Substitutions in an antibody Fv directed at a gamma-glutamylcyclotransferase family protein

The target was a gamma-glutamylcyclotransferase family protein from Chitinibacteraceae: MSELVFVYGTLKQGCSNHHWMDKAPCLGSASTVAHYALYTIQYPFLYDGQALYPVEGEVYRVSMAGLHKLDILEAHPDDYCRRQIPVRLSDGAVVQAWTYFHPQPTGVLLERGVFEEVRR

The starting Fv, with heavy and light chains each numbered sequentially, was: VH: EVQLVESGGGLVQPGGSLRLSCAASGFTFSSYYMHWVRQAPGKGLEWVASIDPSDGSTSYADSVKGRFTISADTSKNTAYLQMNSLRAEDTAVYYCARDSDLPFWEYLFAYWGQGTLVTVSS VL: DIQMTQSPSSLSASVGDRVTITCRASQSIKADLAWYQQKPGKAPKLLIYSAIFLQSGVPSRFSGSRSGTDFTLTISSLQPEDFATYYCQQYLNVPTTFGQGTKVEIK

In silico complex, binder last:
């Protein structure tokens, strides 16, 4: 019926692809329990081949149709691959949320797990 | 209601110069990128140049770098394209365009003017 | 630079037909693809942005889809006013680039 999605990149509120969330309710800011790596060009790549830092983002509640719509943006499974991971909400609660990973990141490795979108 | 009106097109000899204007209304001019997109007769669309009127930053297609200059006058709500050293291949309808209302979508052309024809011929 | 290749370059169709136009990007552009309609003597009109989102005021018979670097514009039931040239555009990278266009003509 509904699914939780953790977004860390251009899907975040105020970012270029946020309209793909289609006004889905936001549960608030969150961070990943496990450590990963973020690489970026104009948009980020979440990579689980290096355990560097927790990644910061936001959790949304989406319908199954909403999740499949996000799969279009991320070209799942041929480009980004999603899986459920534990993420910690700002109130300390841990939830399982779908998160898009990339097996072959490119660009600049970020020093911390925070993506900030810049103008083109 | 967003409106963009181009003017300044005409016939010019190779090597000549021409200045196009795009008068804008119906929106806060400094809040949106302004663009020039051209279309040669019977051909497709080609992006030419862009400007952020808030800080004056610009970008250009390689085909026009060094010859064309985009500028904006926020007091007149007008963008300009100064075209120098014109060549026959610059013959086209030149459209002024504005980006969309979506954040970070400066190159999504949601609004277009009617176009102005530039003909470069002996 | 990112090249956008449209196919077909032209097609003939009748009112009521389902029409599909394709556009392929030379590298990943995610979903940063727009579709424009242009009638003779007129400026282009934005139809679809972000590959699948319908611009305000555009009839629901228009739709977009994405599979990897392949994008499609579909007109579910062609109307007389839909005979035009259609262009795709990638707007992920500067320089932003357009496909060469697809002319949809009356049969």
């Amino acid at each position: 019926m509904s699914e939780l999605v953790f977004v860390y990149g251009t899907l975040k509120q105020g970012c270029s692809n946020h309209h793909w969330m289609d006004k889905a309710p936001c549960l608030g800011s969150a961070s990943t329990v496990a450590h990963y790596a973020l690489y970026t060009i104009q948009y980020p790549f979440l990579y689980d081949g290096q355990a560097l830092y927790p990644v910061e983002g936001e959790v949304y509640r989406v319908s199954m149709a909403g999740l499949h719509k996000l799969d279009i943006l991320e070209a799942h499974p041929d480009d980004y691959c999603r899986r459920q991971i534990p993420v910690r909400l700002s109130d300390g609660a841990v939830v399982q949320a779908w998160t898009y990973f990339h097996p072959q990141p490119t660009g600049v490795l970020l020093e911390r797990g925070v993506f900030e979108e810049v103008r083109r | 209601e967003v409106q963009l009106v181009e003017s300044g097109g005409g016939l010019v000899q190779p090597g000549g110069s021409l200045r196009l204007s795009c008068a804008a209304s119906g929106f806060t001019f400094s809040s949106y990128y302004m663009h020039w997109v051209r279309q040669a007769p019977g051909k497709g669309l080609e992006w030419v140049a862009s400007i952020d009127p808030s800080d004056g930053s610009t970008s250009y297609a390689d085909s026009v770098k060094g010859r064309f200059t985009i500028s904006a006058d926020t007091s007149k709500n007008t963008a300009y394209l100064q075209m120098n050293s014109l060549r026959a291949e610059d013959t086209a309808v030149y459209y002024c365009a504005r980006d969309s209302d979506l954040p970070f979508w400066e190159y999504l052309f949601a609004y277009w003017g009617q176009g102005t024809l530039v003909t470069v011929s002996s | 630079d990112i090249q956008m290749t449209q196919s077909p370059s032209s097609l003939s169709a009748s009112v009521g037909d389902r029409v599909t136009i394709t556009c392929r990007a030379s590298q990943s552009i995610k979903a940063d693809l727009a579709w424009y309609q242009q009638k003779p003597g007129k400026a282009p009109k934005l139809l679809i942005y972000s590959a699948i989102f319908l611009q305000s005021g555009v009839p629901s018979r228009f739709s977009g889809s994405r599979s990897g670097t392949d994008f499609t514009l579909t007109i579910s039931s062609l109307q007389p006013e839909d005979f035009a040239t259609y262009y795709c555009q990638q707007y992920l990278n500067v320089p932003t680039t357009f496909g060469q266009g697809t002319k949809v003509e009356i049969k």

All structures and changes in binding were computational predictions, and none was checked by experiment.

The first design carried heavy Phe104Tyr in CDR-H3, and the calculation did not distinguish it from the starting sequence, which remained the baseline. Both rings lay against target Cys15, Ser16, Glu117, Val118 and Arg119. Neither the added hydroxyl nor a new backbone hydrogen bond to target Arg120 brought an evident advantage.

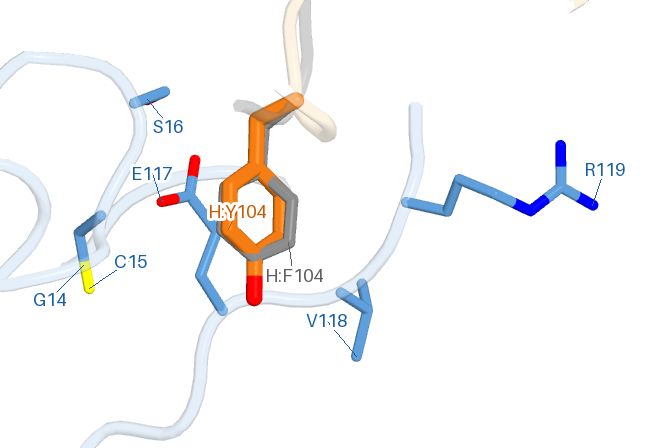
Heavy Phe104Tyr, with the old side chain in gray, the new in orange and target residues, including Ser16, Glu117 and Arg119, in blue. These views use one predicted model apiece and draw its polar contacts as dashes; only those that persist from model to model count as bonds in the text.

Heavy Tyr33Asp in CDR-H1, combined with light Tyr91Gln in CDR-L3, was disfavored by the calculation. The aspartate formed a salt bridge with target Arg119, which the tyrosine had only grazed, while light residue 91 stayed marginal to target Arg120. Light Leu92, however, lost its backbone hydrogen bond to target Gln42. The cost could not be assigned to either substitution.

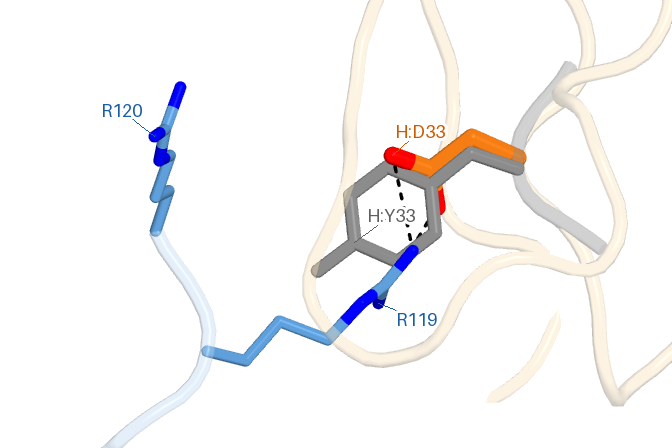
Heavy Tyr33Asp beside target Arg119 and Arg120.

The calculation disfavored light Ser50Gly in CDR-L2. Serine had hydrogen-bonded to target His19 and rested against both His19 and Trp20, whereas glycine only brushed Trp20. The salt bridge from heavy Asp52 to target Arg119 also disappeared. A small hydroxyl side chain probably suited this helical patch by supplying a polar partner with little bulk.

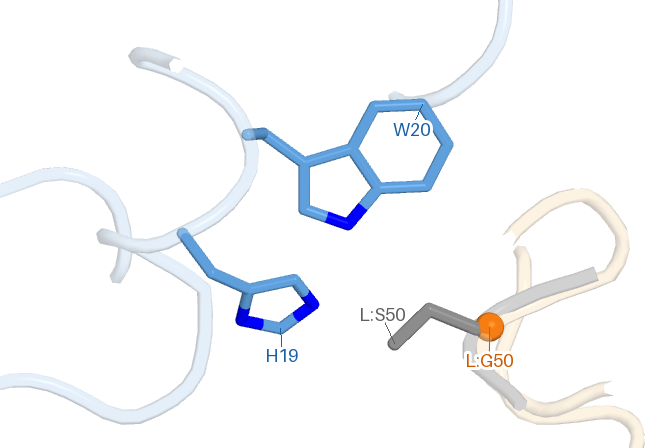
Light Ser50Gly beside target His19 and Trp20.

Light Tyr91Phe left the prediction essentially unchanged. Either ring made only glancing contact with target Arg120, suggesting that the hydroxyl contributed little.

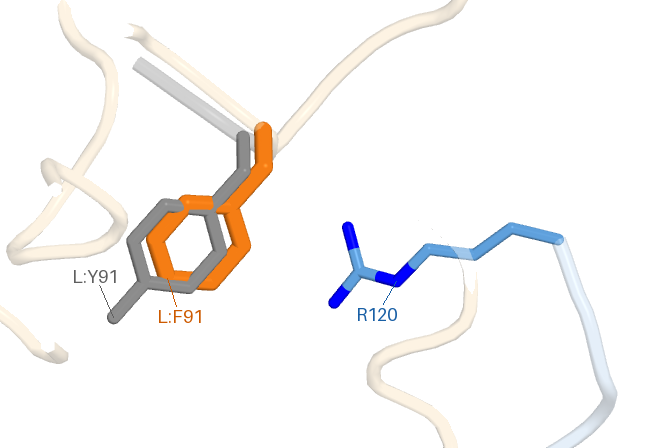
Light Tyr91Phe near target Arg120.

A design pairing light Lys30Arg in CDR-L1 with light Val94Ile in CDR-L3 was favored by the calculation and became the baseline. Arginine kept the lysine's packing against target Tyr43 and its salt bridge with Glu74, while isoleucine just reached target Arg120, where valine had made no lasting contact. The flat guanidinium group may have better suited an aromatic ring beside a carboxylate, but neither substitution was tested alone.

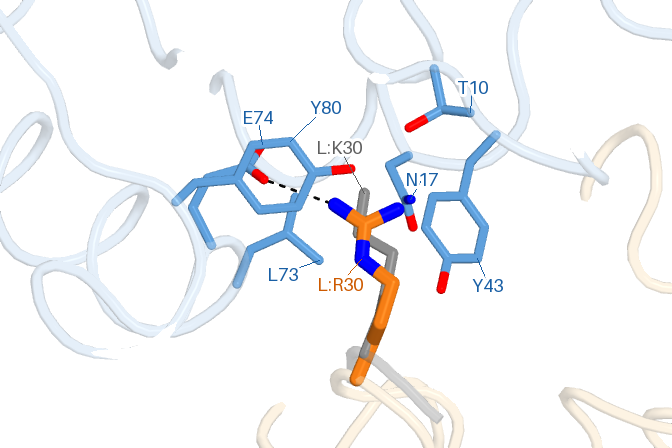
Light Lys30Arg among target residues including Tyr43, Glu74 and Tyr80.

Heavy Phe104His was neither favored nor disfavored. The smaller ring retained target Cys15, Ser16, Glu117 and Val118 but gave up Arg119, which also lost its salt bridge with heavy Asp52. These particular contacts with Arg119 therefore seemed dispensable.

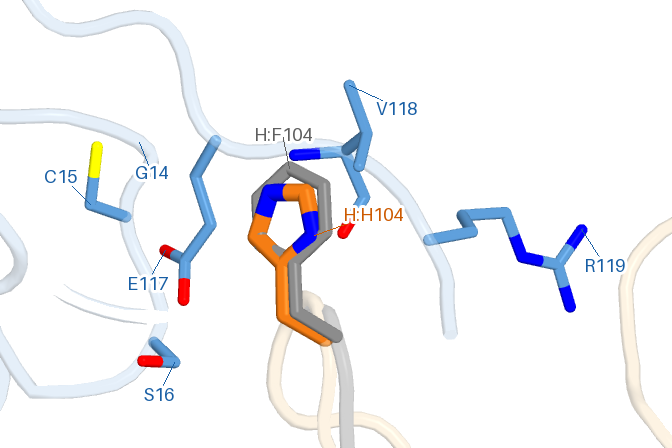
Heavy Phe104His with target Gly14 to Ser16 and Glu117 to Arg119.

The calculation was indifferent to heavy Tyr33His together with heavy Pro103Thr in CDR-H3. In the baseline, the tyrosine hydrogen-bonded to the backbone of target Arg120 and the proline lay against target Gly14. Neither replacement held a stable contact, and the heavy Asp52 salt bridge was lost. New packing between heavy Trp105 and target His19 may have compensated.

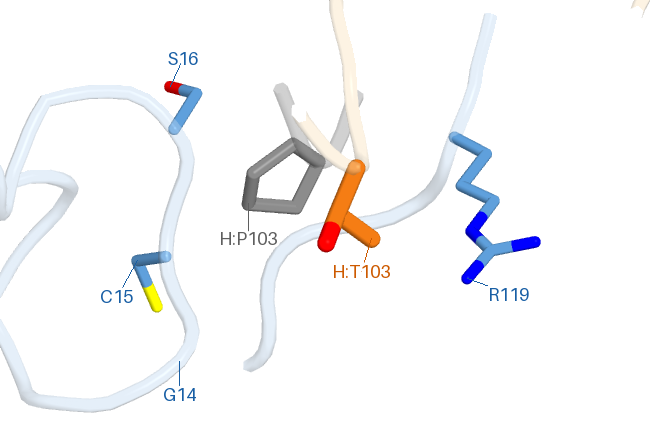
Heavy Pro103Thr near target Gly14, Cys15, Ser16 and Arg119.

Combining heavy Phe104Thr with light Ile94Ala made no appreciable difference to the calculation. Threonine exchanged the ring's broad packing for hydrogen bonds to target Glu117 and the Ser16 backbone, and heavy Asp52 again lost its salt bridge. Alanine, like isoleucine, only skimmed target Arg120. The target loops apparently accepted a polar partner as readily as an aromatic one.

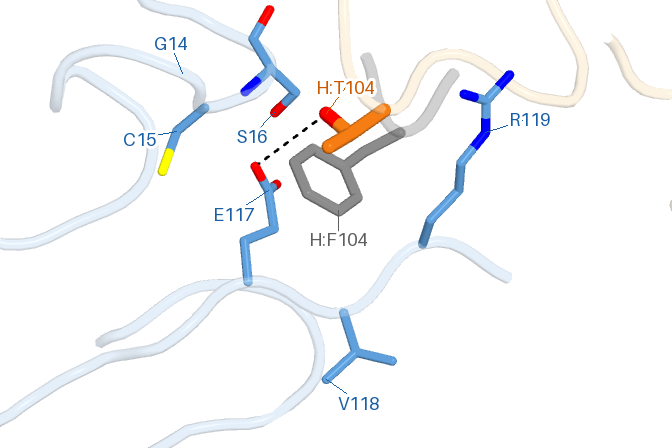
Heavy Phe104Thr among target residues including Ser16 and Glu117.

Light Arg30Leu, made together with light Ile52Trp in CDR-L2, was strongly disfavored by the calculation. The arginine had engaged target Tyr43 and Glu74, and the isoleucine target Trp20 and Lys69. The variant could not be placed reliably on the target, so its contacts were unknown. Loss of the salt bridge and crowding by the bulky indole were both plausible causes.

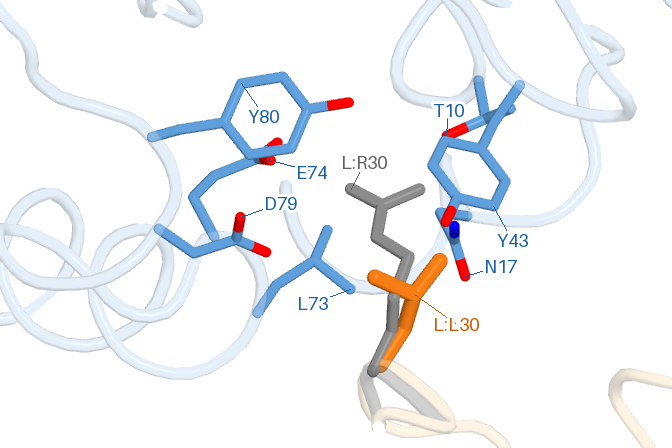
Light Arg30Leu, superimposed on the baseline pose, near target Tyr43, Glu74 and Tyr80.

Heavy Leu102Ile in CDR-H3 was neutral in the calculation. Isoleucine settled against target His19, which leucine had scarcely reached, but the closer contact gave no clear benefit and leucine was retained.

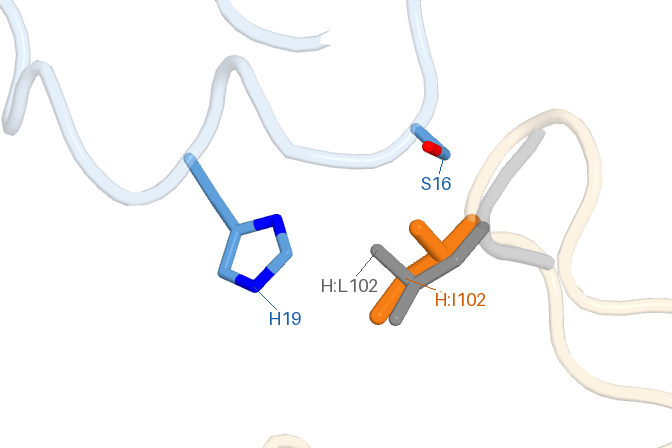
Heavy Leu102Ile beside target Ser16 and His19.

The calculation favored heavy Phe104Lys, which was carried into the baseline. Lysine packed only against target Ser16 and Glu117, giving up Cys15, Val118 and Arg119, while light Ile52 gained contact with target Ile72. Since the designs with tyrosine, histidine or threonine here had brought no gain, a positive charge near Glu117 was a plausible explanation, although no salt bridge was modelled.

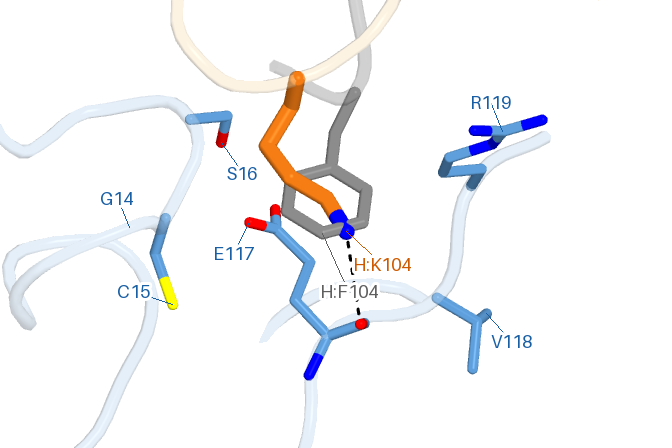
Heavy Phe104Lys with target Gly14 to Ser16 and Glu117 to Arg119.

Light Phe53Leu in CDR-L2, accompanied by light Tyr91Phe, was strongly disfavored. Phe53 had spanned target His19, Trp20 and Lys69, but leucine reached only Trp20, and light Ile52 also lost Lys69. Light residue 91 kept its backbone hydrogen bond to target Arg120. Because Tyr91Phe alone had been neutral on an earlier baseline, the likelier cause was removal of the broad ring lying across the target helices.

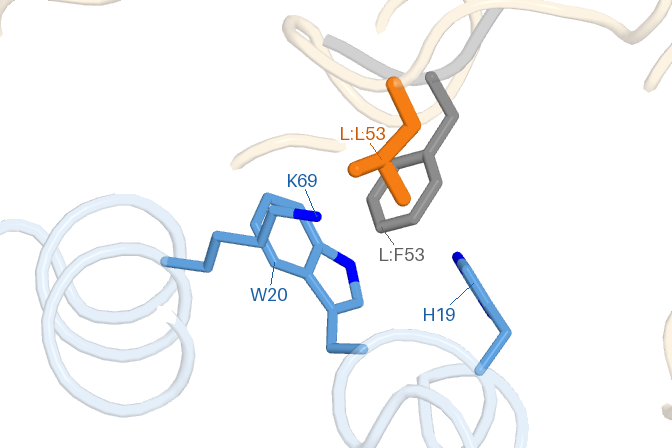
Light Phe53Leu beside target His19, Trp20 and Lys69.

The design with heavy Trp105Ala in CDR-H3 and light Leu92His in CDR-L3 was disfavored by a wide margin. Alanine lost the tryptophan's packing against target Arg119 and found no stable alternative. Histidine preserved the backbone hydrogen bonds to target Gln42 and Arg120 and the contact with Tyr43, but replaced packing against Gln42 with a further hydrogen bond. Either loss of nonpolar surface could have been responsible.

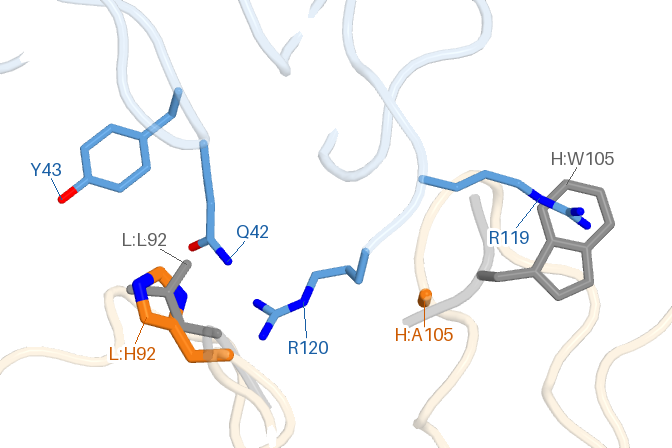
Light Leu92His and heavy Trp105Ala with target Gln42, Tyr43, Arg119 and Arg120.

Heavy Lys104Tyr was disfavored by the calculation. The ring recovered target Cys15, Val118 and Arg119, and heavy Trp105 gained target Arg120, although light Leu92 lost its hold on target Gln42. Wider packing thus failed to make up for the lysine, consistent with a role for its charge.

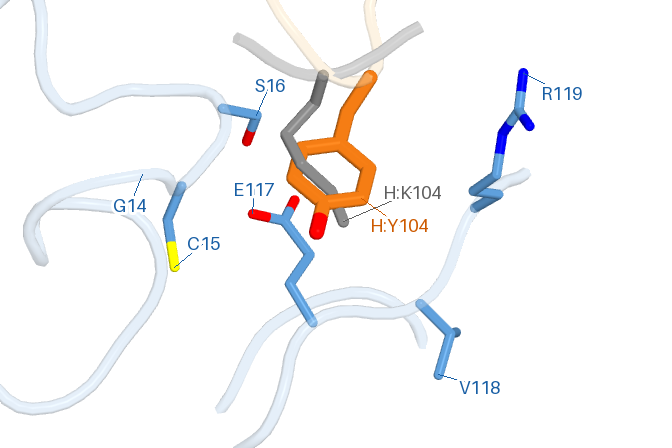
Heavy Lys104Tyr among target residues including Cys15, Glu117 and Arg119.

Heavy Trp105Lys was favored by the calculation and entered the baseline. Tryptophan had leaned on target Arg119, whereas lysine lay against target Ser16. Heavy Lys104 gained target Val118, and light Leu92 ceased to pack against target Gln42. A long, flexible, charged side chain may have suited this polar loop better than an indole, while offering a reach that alanine lacked.

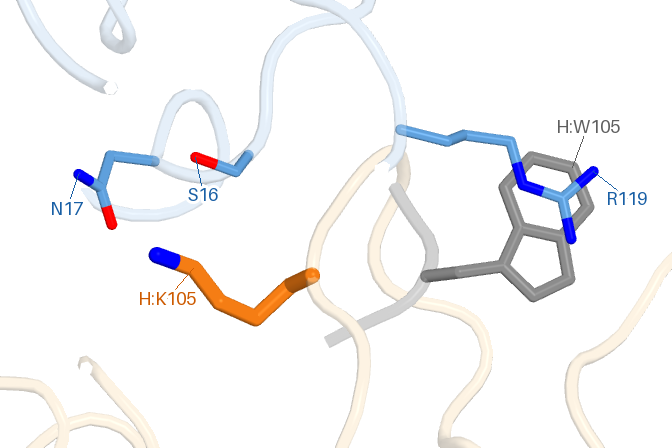
Heavy Trp105Lys near target Ser16, Asn17 and Arg119.

The calculation strongly disfavored light Leu92Asp. Its backbone hydrogen bond to target Arg120 survived, and heavy Lys105 gained a hydrogen bond to target Asn17. However, heavy Tyr33 and Glu106 no longer packed against target Arg119, and Glu106 lost its backbone hydrogen bond to Arg120. The new carboxylate may have disturbed the way these arginines sat against the heavy chain.

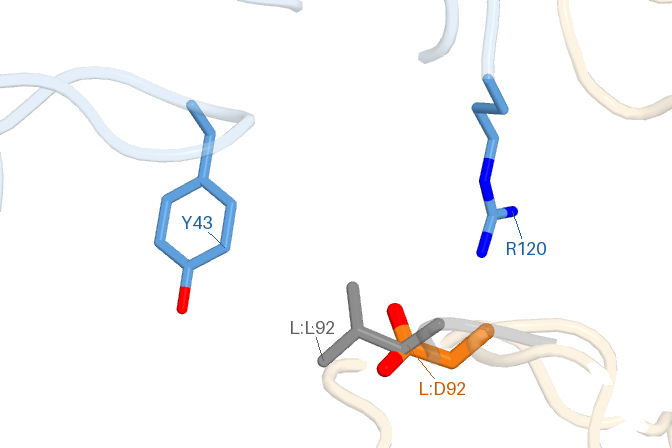
Light Leu92Asp with target Tyr43 and Arg120.

Heavy Leu102Gln was disfavored relative to the baseline, in which leucine now packed against target His19. Glutamine only grazed that ring, heavy Pro103 and Lys104 lost their contacts with target Gly14, and heavy Tyr33 lost target Arg119. New packing of heavy Tyr107 on target Arg120 and light Leu92 on target Gln42 did not compensate. Given the tolerance of isoleucine, the position appeared to prefer an aliphatic side chain.

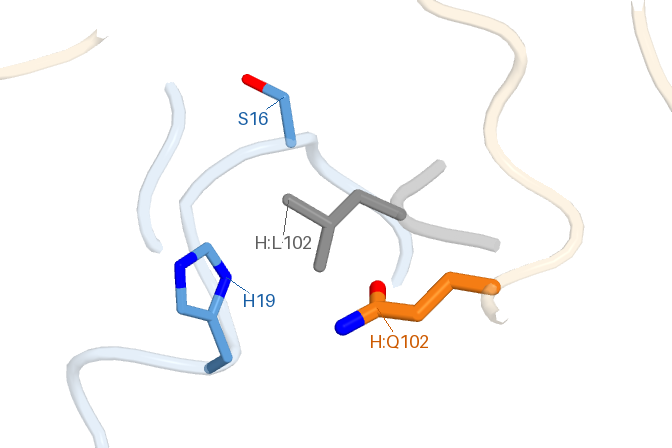
Heavy Leu102Gln beside target Ser16 and His19.

The best design overall combined light Lys30Arg and Val94Ile with heavy Phe104Lys and Trp105Lys. It was strongly favored over the starting Fv by the calculation, and its interface was predicted with confidence. Its sequence was: VH: EVQLVESGGGLVQPGGSLRLSCAASGFTFSSYYMHWVRQAPGKGLEWVASIDPSDGSTSYADSVKGRFTISADTSKNTAYLQMNSLRAEDTAVYYCARDSDLPKKEYLFAYWGQGTLVTVSS VL: DIQMTQSPSSLSASVGDRVTITCRASQSIRADLAWYQQKPGKAPKLLIYSAIFLQSGVPSRFSGSRSGTDFTLTISSLQPEDFATYYCQQYLNIPTTFGQGTKVEIK

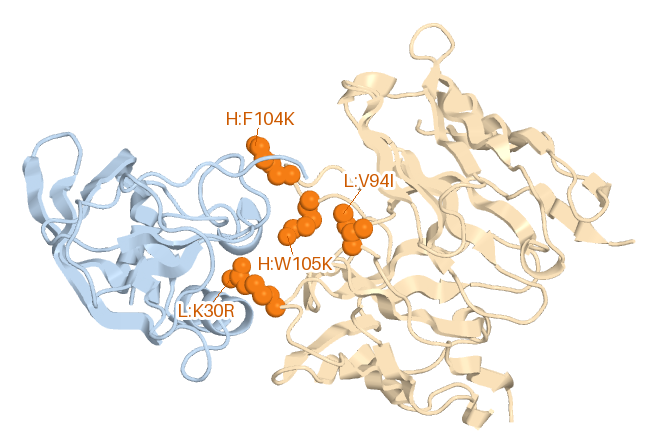
The final complex, with the target in pale blue, the Fv in pale orange and the substituted side chains as orange spheres.

Against the target helices, the predictions favored a light chain with a small hydrogen-bonding residue at 50 for His19, an aromatic ring at 53 across His19, Trp20 and Lys69, and a cation at 30 for Tyr43 and Glu74. Light Ala31 and Ile52 added compact nonpolar packing on Trp20, and light framework Arg66, never varied, held the backbone of Ile72 and Leu73. In the heavy chain, they favored an aliphatic residue at 102 beside His19 and lysines at 104 and 105 against the loops bearing Ser16 and Glu117. Target Arg119 and Arg120 were held between heavy Tyr33, Asp52 and Glu106 and the backbone of light residues 91 and 92, with leucine preferred at 92. The predictions argued against glycine at light 50, aspartate at light 92 and glutamine at heavy 102. On the less direct evidence of paired substitutions, they also discouraged leucine at light 30 or 53, tryptophan at light 52, heavy Ala105 with light His92, and heavy Asp33 with light Gln91.